# Substitutions in a minibinder against a putative Nudix hydrolase

The target was a putative Nudix hydrolase family protein (putative ADP-ribose pyrophosphatase) from Hyphomicrobiales.

Target sequence: MIDQHQRPYLASYCMLRVNDSILLQRRFNTGYLDGLWALPSGHVNTGEDAISAASRELREETGLVVKPDAWRFVCAMHRQTDRTIIDLFFATDVFAGEPKIRERDKSDGLEFFPLDTLPRELAGYVGVAIRCLLGQALPQGSFYMEGWG

Starting binder sequence: NMEYLKRRVRAILDVLIDILREQGNHEAAEAFKRMMDDPKVDEYAEEQIELLEKIFPEIDEKDKDLVGDLLDELKSFKEQRKEVRRRANQ

The predicted pose of the binder on its target:
Amino acid sequence: MIDQHQRPYLASYCMLRVNDSILLQRRFNTGYLDGLWALPSGHVNTGEDAISAASRELREETGLVVKPDAWRFVCAMHRQTDRTIIDLFFATDVFAGEPKIRERDKSDGLEFFPLDTLPRELAGYVGVAIRCLLGQALPQGSFYMEGWG
Amino acid sequence: NMEYLKRRVRAILDVLIDILREQGNHEAAEAFKRMMDDPKVDEYAEEQIELLEKIFPEIDEKDKDLVGDLLDELKSFKEQRKEVRRRANQ
């Protein structure tokens, strides 16, 4: 039987802000956008809501602790890469802990960058999410599509 | 600035409260809660550190690395508060 409905992956992205800076994570040895700065993120597990996934992935990747109720929604993206995925972006400036690279087999950089001097080697869709964070309007509001065509 | 430092301290205490309640140390959790809810949370830095050091041996092994990091963070905040206050008085 042919399945006519999408079954996209679901991922949560963590936008940690300290004053006018944002935490970025450089991709390494992942096979996708390696060498570019992106955000702590990961797939939402079975039985888990997207906000809880943001907190879990952040803790696993950086050691930082953000309680679920501290996240605020920023934007969503519907992207077609080697798979179909829905990305949900959440932001906060309330967290505990000191950032550490905890998955060195997948990342080799973890730094706060000033929002007015972001690295040139930034994943393109992450740049779009940062523009949403800063209040810049996108054609469909807080929703962005990439790779559909 | 001092408001940012207060938000960071409250975030630390909030995590500590969750950990302590989960392992059943309600007395310590309530003490941290009273400090967290105080508008002058920054003025209790020494008390926060002393309480955490006192109970640290009783923290479950799964949480010791995190709680140790939070203790170090509170000590760093104590020093940063001195600098923020010094600049405010200039």

All structures and effects described here were computed, and none was confirmed by experiment.

(1) All told, the Asp14 to Ser variant was predicted to bind about as well as the starting design. In binder helix 1, Asp14 had rested against target Lys67 and formed a salt bridge with it. Serine hydrogen-bonded to the same lysine, suggesting that a small neutral partner sufficed. The starting sequence remained the working design.

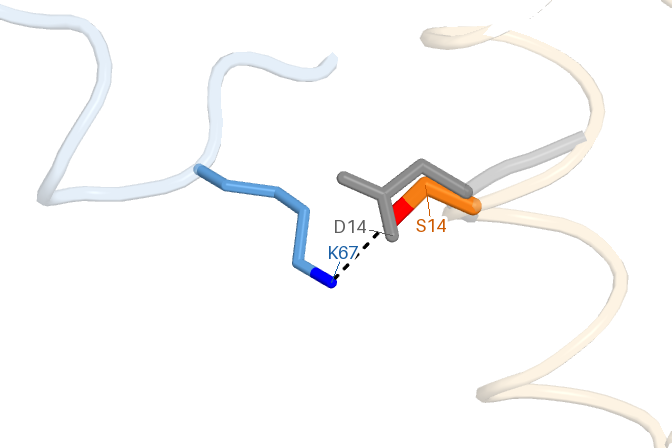
Binder Asp14 (gray) to Ser (orange), with target Lys67 in blue. Throughout, dashed lines are the polar contacts of just the one model drawn; the text follows the consensus of the predictions, so the two can differ.

(2) In the prediction, Tyr4 to Phe with Leu66 to Tyr appeared to compromise binding severely. Binder Tyr4 (helix 1) had contacted target Val18, and binder Leu66 (helix 4) target Val65. The variant could not be placed reliably and was dropped, leaving the effects of the missing hydroxyl and the added ring unresolved.

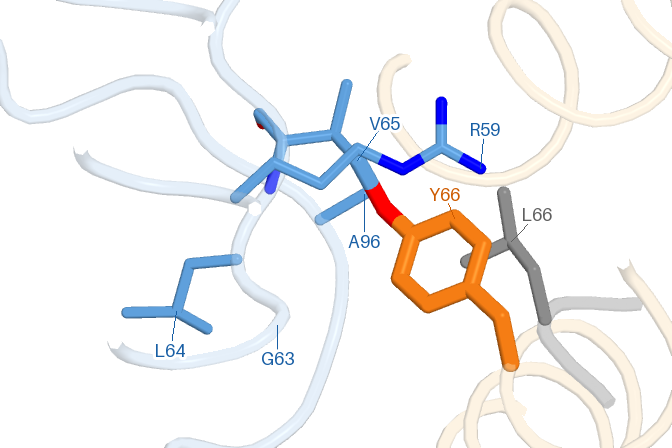
Binder Leu66 to Tyr, with target Arg59, Gly63, Leu64, Val65 and Ala96.

(3) The binder was changed by Asp14 to Leu and Asp18 to Thr, and a large predicted impairment followed. Both helix 1 aspartates had formed salt bridges with target Lys67. No dependable complex emerged, perhaps because that lysine had lost both acidic partners. Neither substitution was kept.

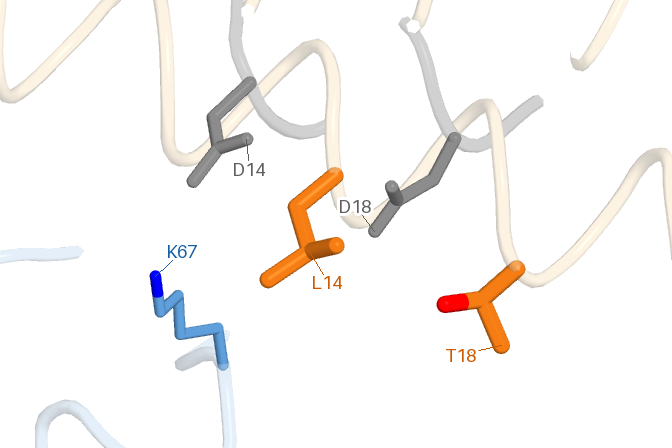
Binder Asp14 to Leu and Asp18 to Thr, with target Lys67.

(4) Bearing Arg7 to Tyr and Arg8 to Trp, the binder was predicted to bind far less strongly. In helix 1, Arg7 had paired with target Asp93, while Arg8 had lain against target Phe95 and hydrogen-bonded to the backbone of Phe95 and Gly97. Aromatic rings probably could not replace these polar links, although the binding geometry was uncertain. The variant was set aside.

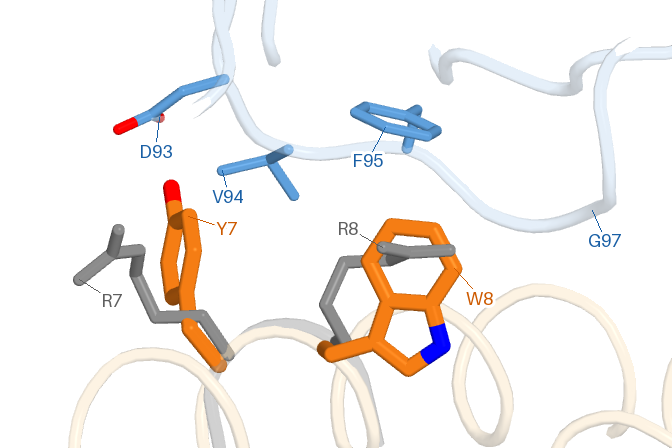
Binder Arg7 to Tyr and Arg8 to Trp, overlaid on the earlier pose, with target Asp93, Val94, Phe95 and Gly97.

(5) Arg8 to Phe with Leu66 to Asp was expected to leave the binder much less able to bind. The pair removed arginine's hydrogen-bond donors and put a charge where leucine had met the nonpolar target Val65. Either could have been costly, but no trustworthy arrangement was obtained, and both were discarded.

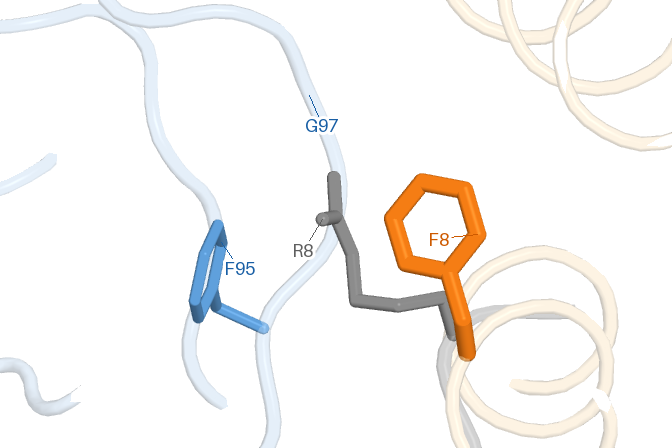
Binder Arg8 to Phe, overlaid on the earlier pose, with target Phe95 and Gly97.

(6) With Asp18 to His and Leu70 to Phe in place, the modelled binder fell far short of the working design and was not retained. Binder Asp18 had paired with target Lys67, and binder Leu70 (helix 4) had touched target Ala96. Lost charge or added bulk might have been responsible, but the placement was too uncertain to tell.

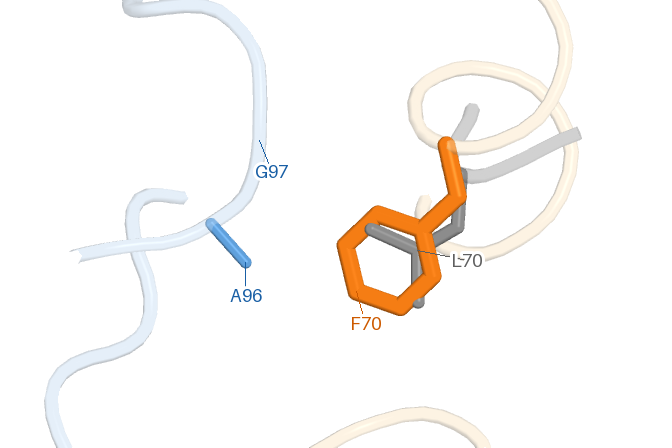
Binder Leu70 to Phe, with target Ala96 and Gly97.

(7) Overall, the Arg8 to Glu variant was predicted to bind far more weakly. This substitution alone left the binder without a well-defined position, and it was rejected. Glutamate's carboxylate presumably could not take over the hydrogen bonds that arginine had donated to the target backbone at Phe95 and Gly97.

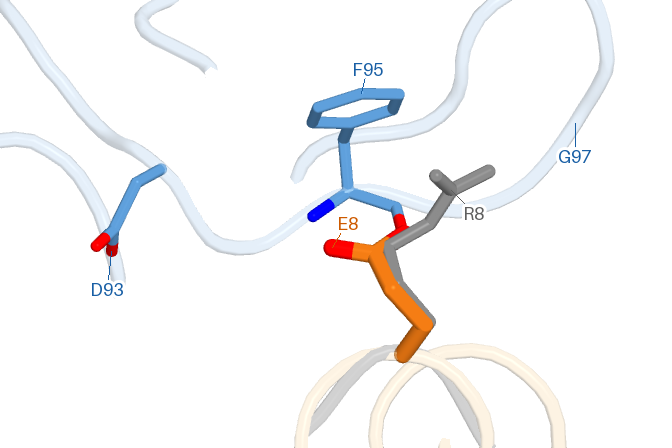
Binder Arg8 to Glu, overlaid on the earlier pose, with target Asp93, Phe95 and Gly97.

(8) As computed, Asp18 to Leu with Leu66 to Lys appeared to weaken binding greatly. The acidic partner of target Lys67 became nonpolar, while the nonpolar partner of target Val65 became charged. Both were plausible mismatches, though no reliable structure showed their consequences. The working design was unchanged.

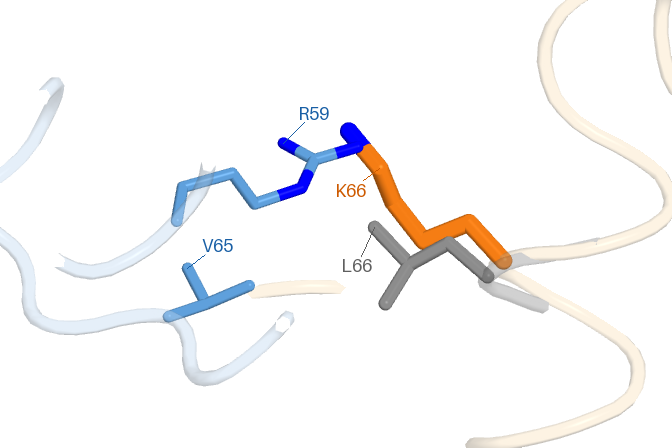
Binder Leu66 to Lys, overlaid on the earlier pose, with target Arg59 and Val65.

(9) The binder was changed by Arg8 to Trp alone, and the predicted result was severe impairment. Its position on the target was unresolved, and it was not kept. A large ring apparently could not stand in for arginine's combination of contact with target Phe95 and backbone hydrogen bonding. This substitution could have accounted for variant 4 without any contribution from binder position 7.

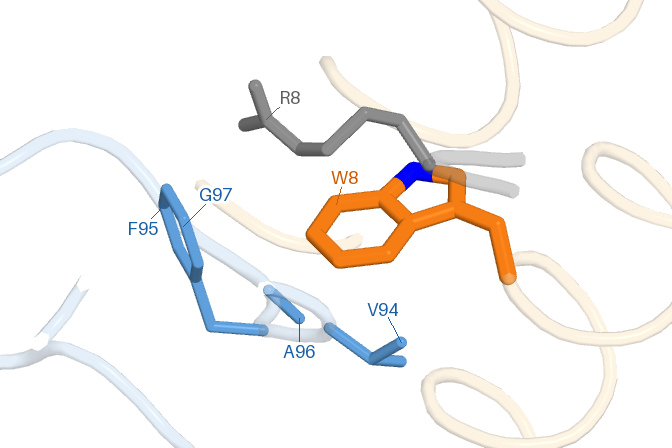
Binder Arg8 to Trp, with target Val94, Phe95, Ala96 and Gly97.

(10) Bearing Asp65 to Glu and Glu73 to Gln in helix 4, the binder was predicted to bind more strongly. Asp65 had made no persistent contact, whereas the longer glutamate formed salt bridges with target Lys100 and Arg102. Binder Gln73 kept the hydrogen bond to the target's Gly97 backbone and settled against target Glu98, which the former glutamate had probably repelled. Binder Tyr4 also shifted from target Val18 to Asp93. Better charge matching was a likely explanation, though neither substitution was tested alone. This variant became the working design.

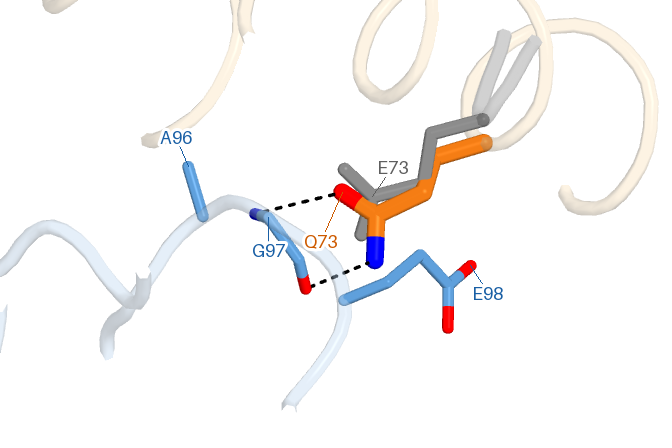
Binder Glu73 to Gln, with target Ala96, Gly97 and Glu98.

(11) Arg8 to Glu, made in this new background, was expected to leave the binder much less able to bind. Arginine had lain against target Phe95 and bonded to its backbone, but glutamate held no lasting contact. Binder Tyr4 also lost target Asp93. A new salt bridge from binder Asp63 to target Arg59 evidently did not compensate, and Arg8 was retained.

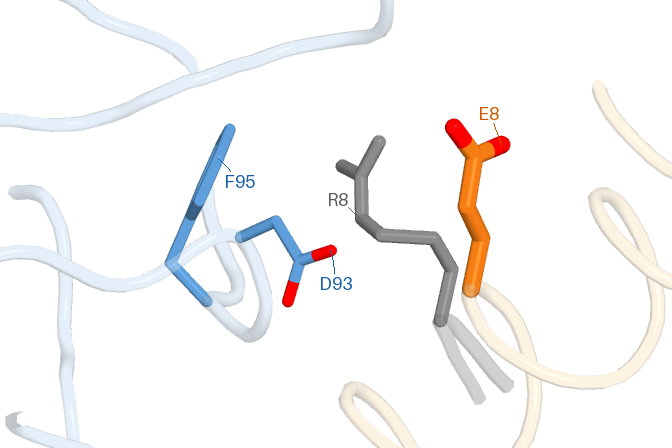
Binder Arg8 to Glu, with target Asp93 and Phe95.

(12) With Gln73 to Gly in place, the binder was predicted to underperform the working design. Glycine only grazed target Glu98, giving up glutamine's packing against target Gly97 and Glu98 and its backbone hydrogen bond. It may also have loosened helix 4. Gln73 stayed.

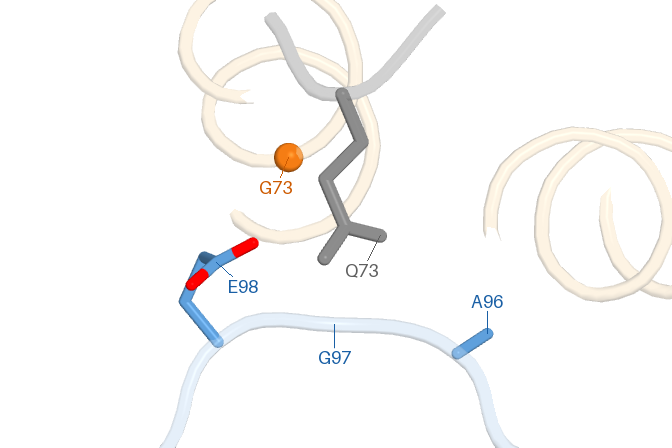
Binder Gln73 to Gly, with target Ala96, Gly97 and Glu98.

(13) All told, the variant combining Arg8 to Gln and Leu70 to His was predicted to bind more weakly. Binder Gln8 touched target Val94 in place of Phe95 and lacked the backbone hydrogen bond. Binder His70 still met target Ala96, now joined by binder Ile12 and Val15. The lost bond or the more polar ring could have explained the decline, and neither substitution was carried forward.

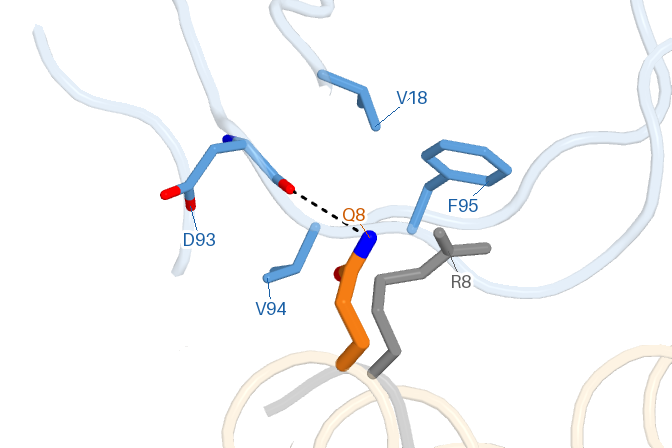
Binder Arg8 to Gln, with target Val18, Asp93, Val94 and Phe95.

(14) In the prediction, Ile12 to Val appeared to boost binding greatly. Isoleucine in helix 1 had scarcely reached target Ala96, yet the smaller valine packed against it. Binder Ala11, Val15 and Asp69 gained contacts with target Val94, Ala96 and Gly97, respectively. Removing a methyl group may have let the helices sit closer to this loop, although binder Arg8 lost its hydrogen bond to target Phe95, and binder Gln73 its contact with target Glu98. This variant became the working design.

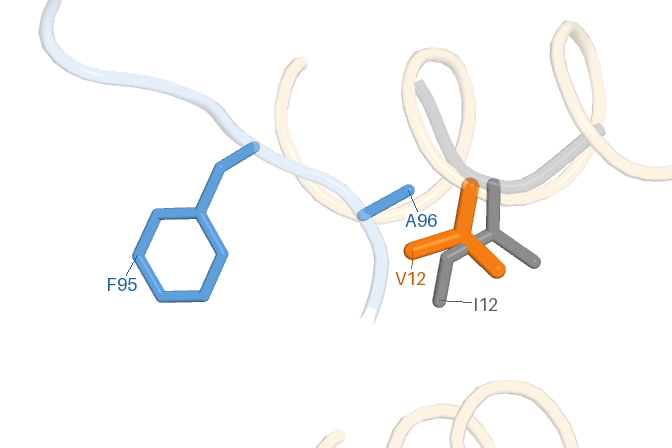
Binder Ile12 to Val, with target Phe95 and Ala96.

(15) The binder was changed by Asp14 to Ser and Leu70 to Ile, and enhanced predicted binding followed. Ser14 again replaced the salt bridge to target Lys67 with a hydrogen bond, and Ile70 maintained contact with target Ala96. Binder Asp69 gained a hydrogen bond to the backbone of target Glu98. The neutral result of variant 1 pointed tentatively to isoleucine's shape, but the background differed and isoleucine was never tested alone. Both substitutions entered the working design.

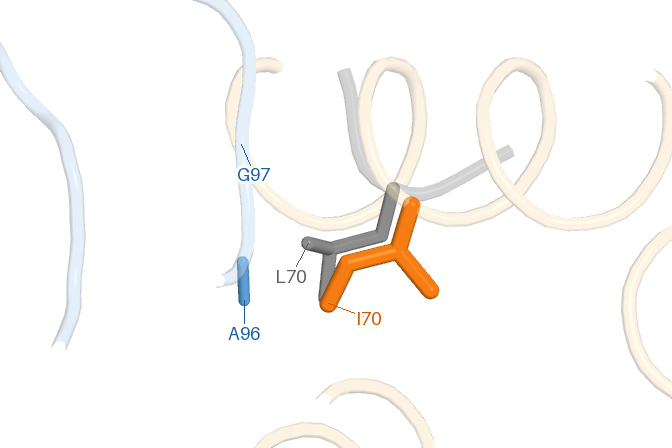
Binder Leu70 to Ile, with target Ala96 and Gly97.

(16) Bearing His26 to Tyr and Asp72 to Lys, the binder was predicted to bind with essentially unchanged strength. Position 26 (helix 2) made no sustained target contact in either form. In helix 4, Lys72 turned a like-charge approach to target Glu98 into a salt bridge. The contacts did not explain why this brought no gain, and the pair was not adopted.

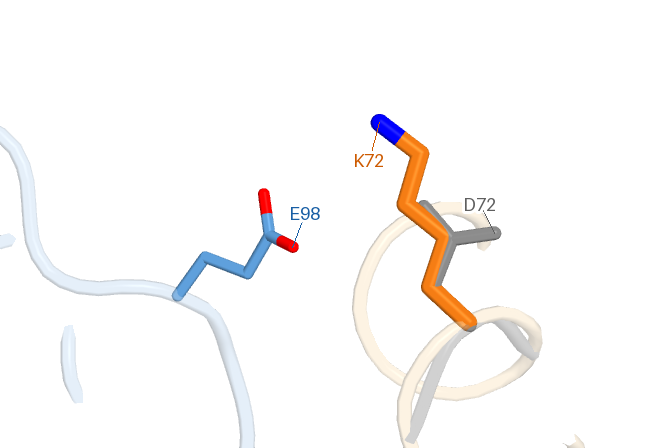
Binder Asp72 to Lys, with target Glu98.

(17) Ser14 to Glu with Val15 to Gly was expected to leave the binder far less able to bind. Glu14 lay against target Lys67 without serine's hydrogen bond and approached the target's own negatively charged Asp69. Gly15 lost valine's contacts with target Val65, Lys67 and Ala96. Repulsion, a packing gap or a less stable helix 1 could each have contributed. The variant was discarded.

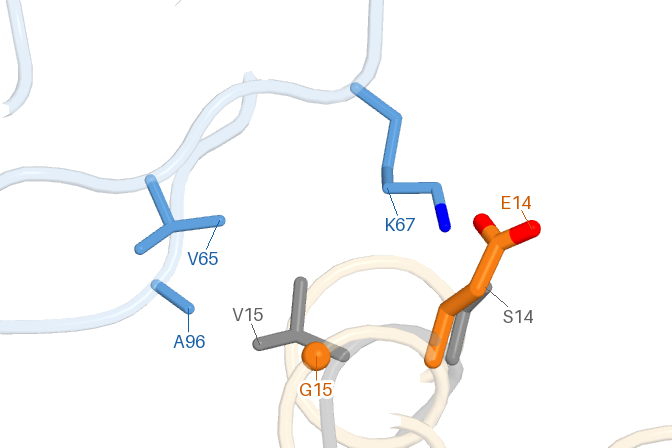
Binder Ser14 to Glu and Val15 to Gly, with target Val65, Lys67 and Ala96.

The best design overall was variant 15, carrying Ile12 to Val, Asp14 to Ser, Asp65 to Glu, Leu70 to Ile and Glu73 to Gln. Its interface was modelled with confidence, and its predicted binding far exceeded that of the start.

Final binder sequence: NMEYLKRRVRAVLSVLIDILREQGNHEAAEAFKRMMDDPKVDEYAEEQIELLEKIFPEIDEKDKELVGDILDQLKSFKEQRKEVRRRANQ

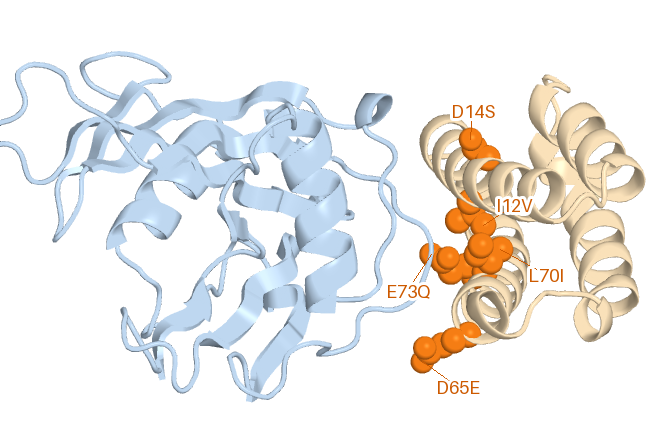
The final complex, with the target pale blue, the binder pale orange and side chains differing from the start as orange spheres.

The predictions favored compact nonpolar side chains on binder helices 1 and 4. Ala11, Val12, Val15, Leu66 and Ile70 together covered target Val65, Val94 and Ala96. Around this patch, binder Tyr4 and Arg7 engaged target Asp93, binder Ser14 and Asp18 met target Lys67, and the acidic binder residues Glu65 and Asp69 paired with target Arg102 and Lys100. Neutral Gln73 on the binder hydrogen-bonded to the target backbone at Phe95 and Gly97.

The predictions also favored arginine at binder position 8, where every variant with a replacement fared worse, although it was no longer among the final design's main contacts. They disfavored the larger isoleucine at position 12 and glycine at 73. On the less certain evidence of paired substitutions, they also argued against removing the acid at 18, placing glycine at 15, putting charged or aromatic side chains at 66, or introducing rings at 70.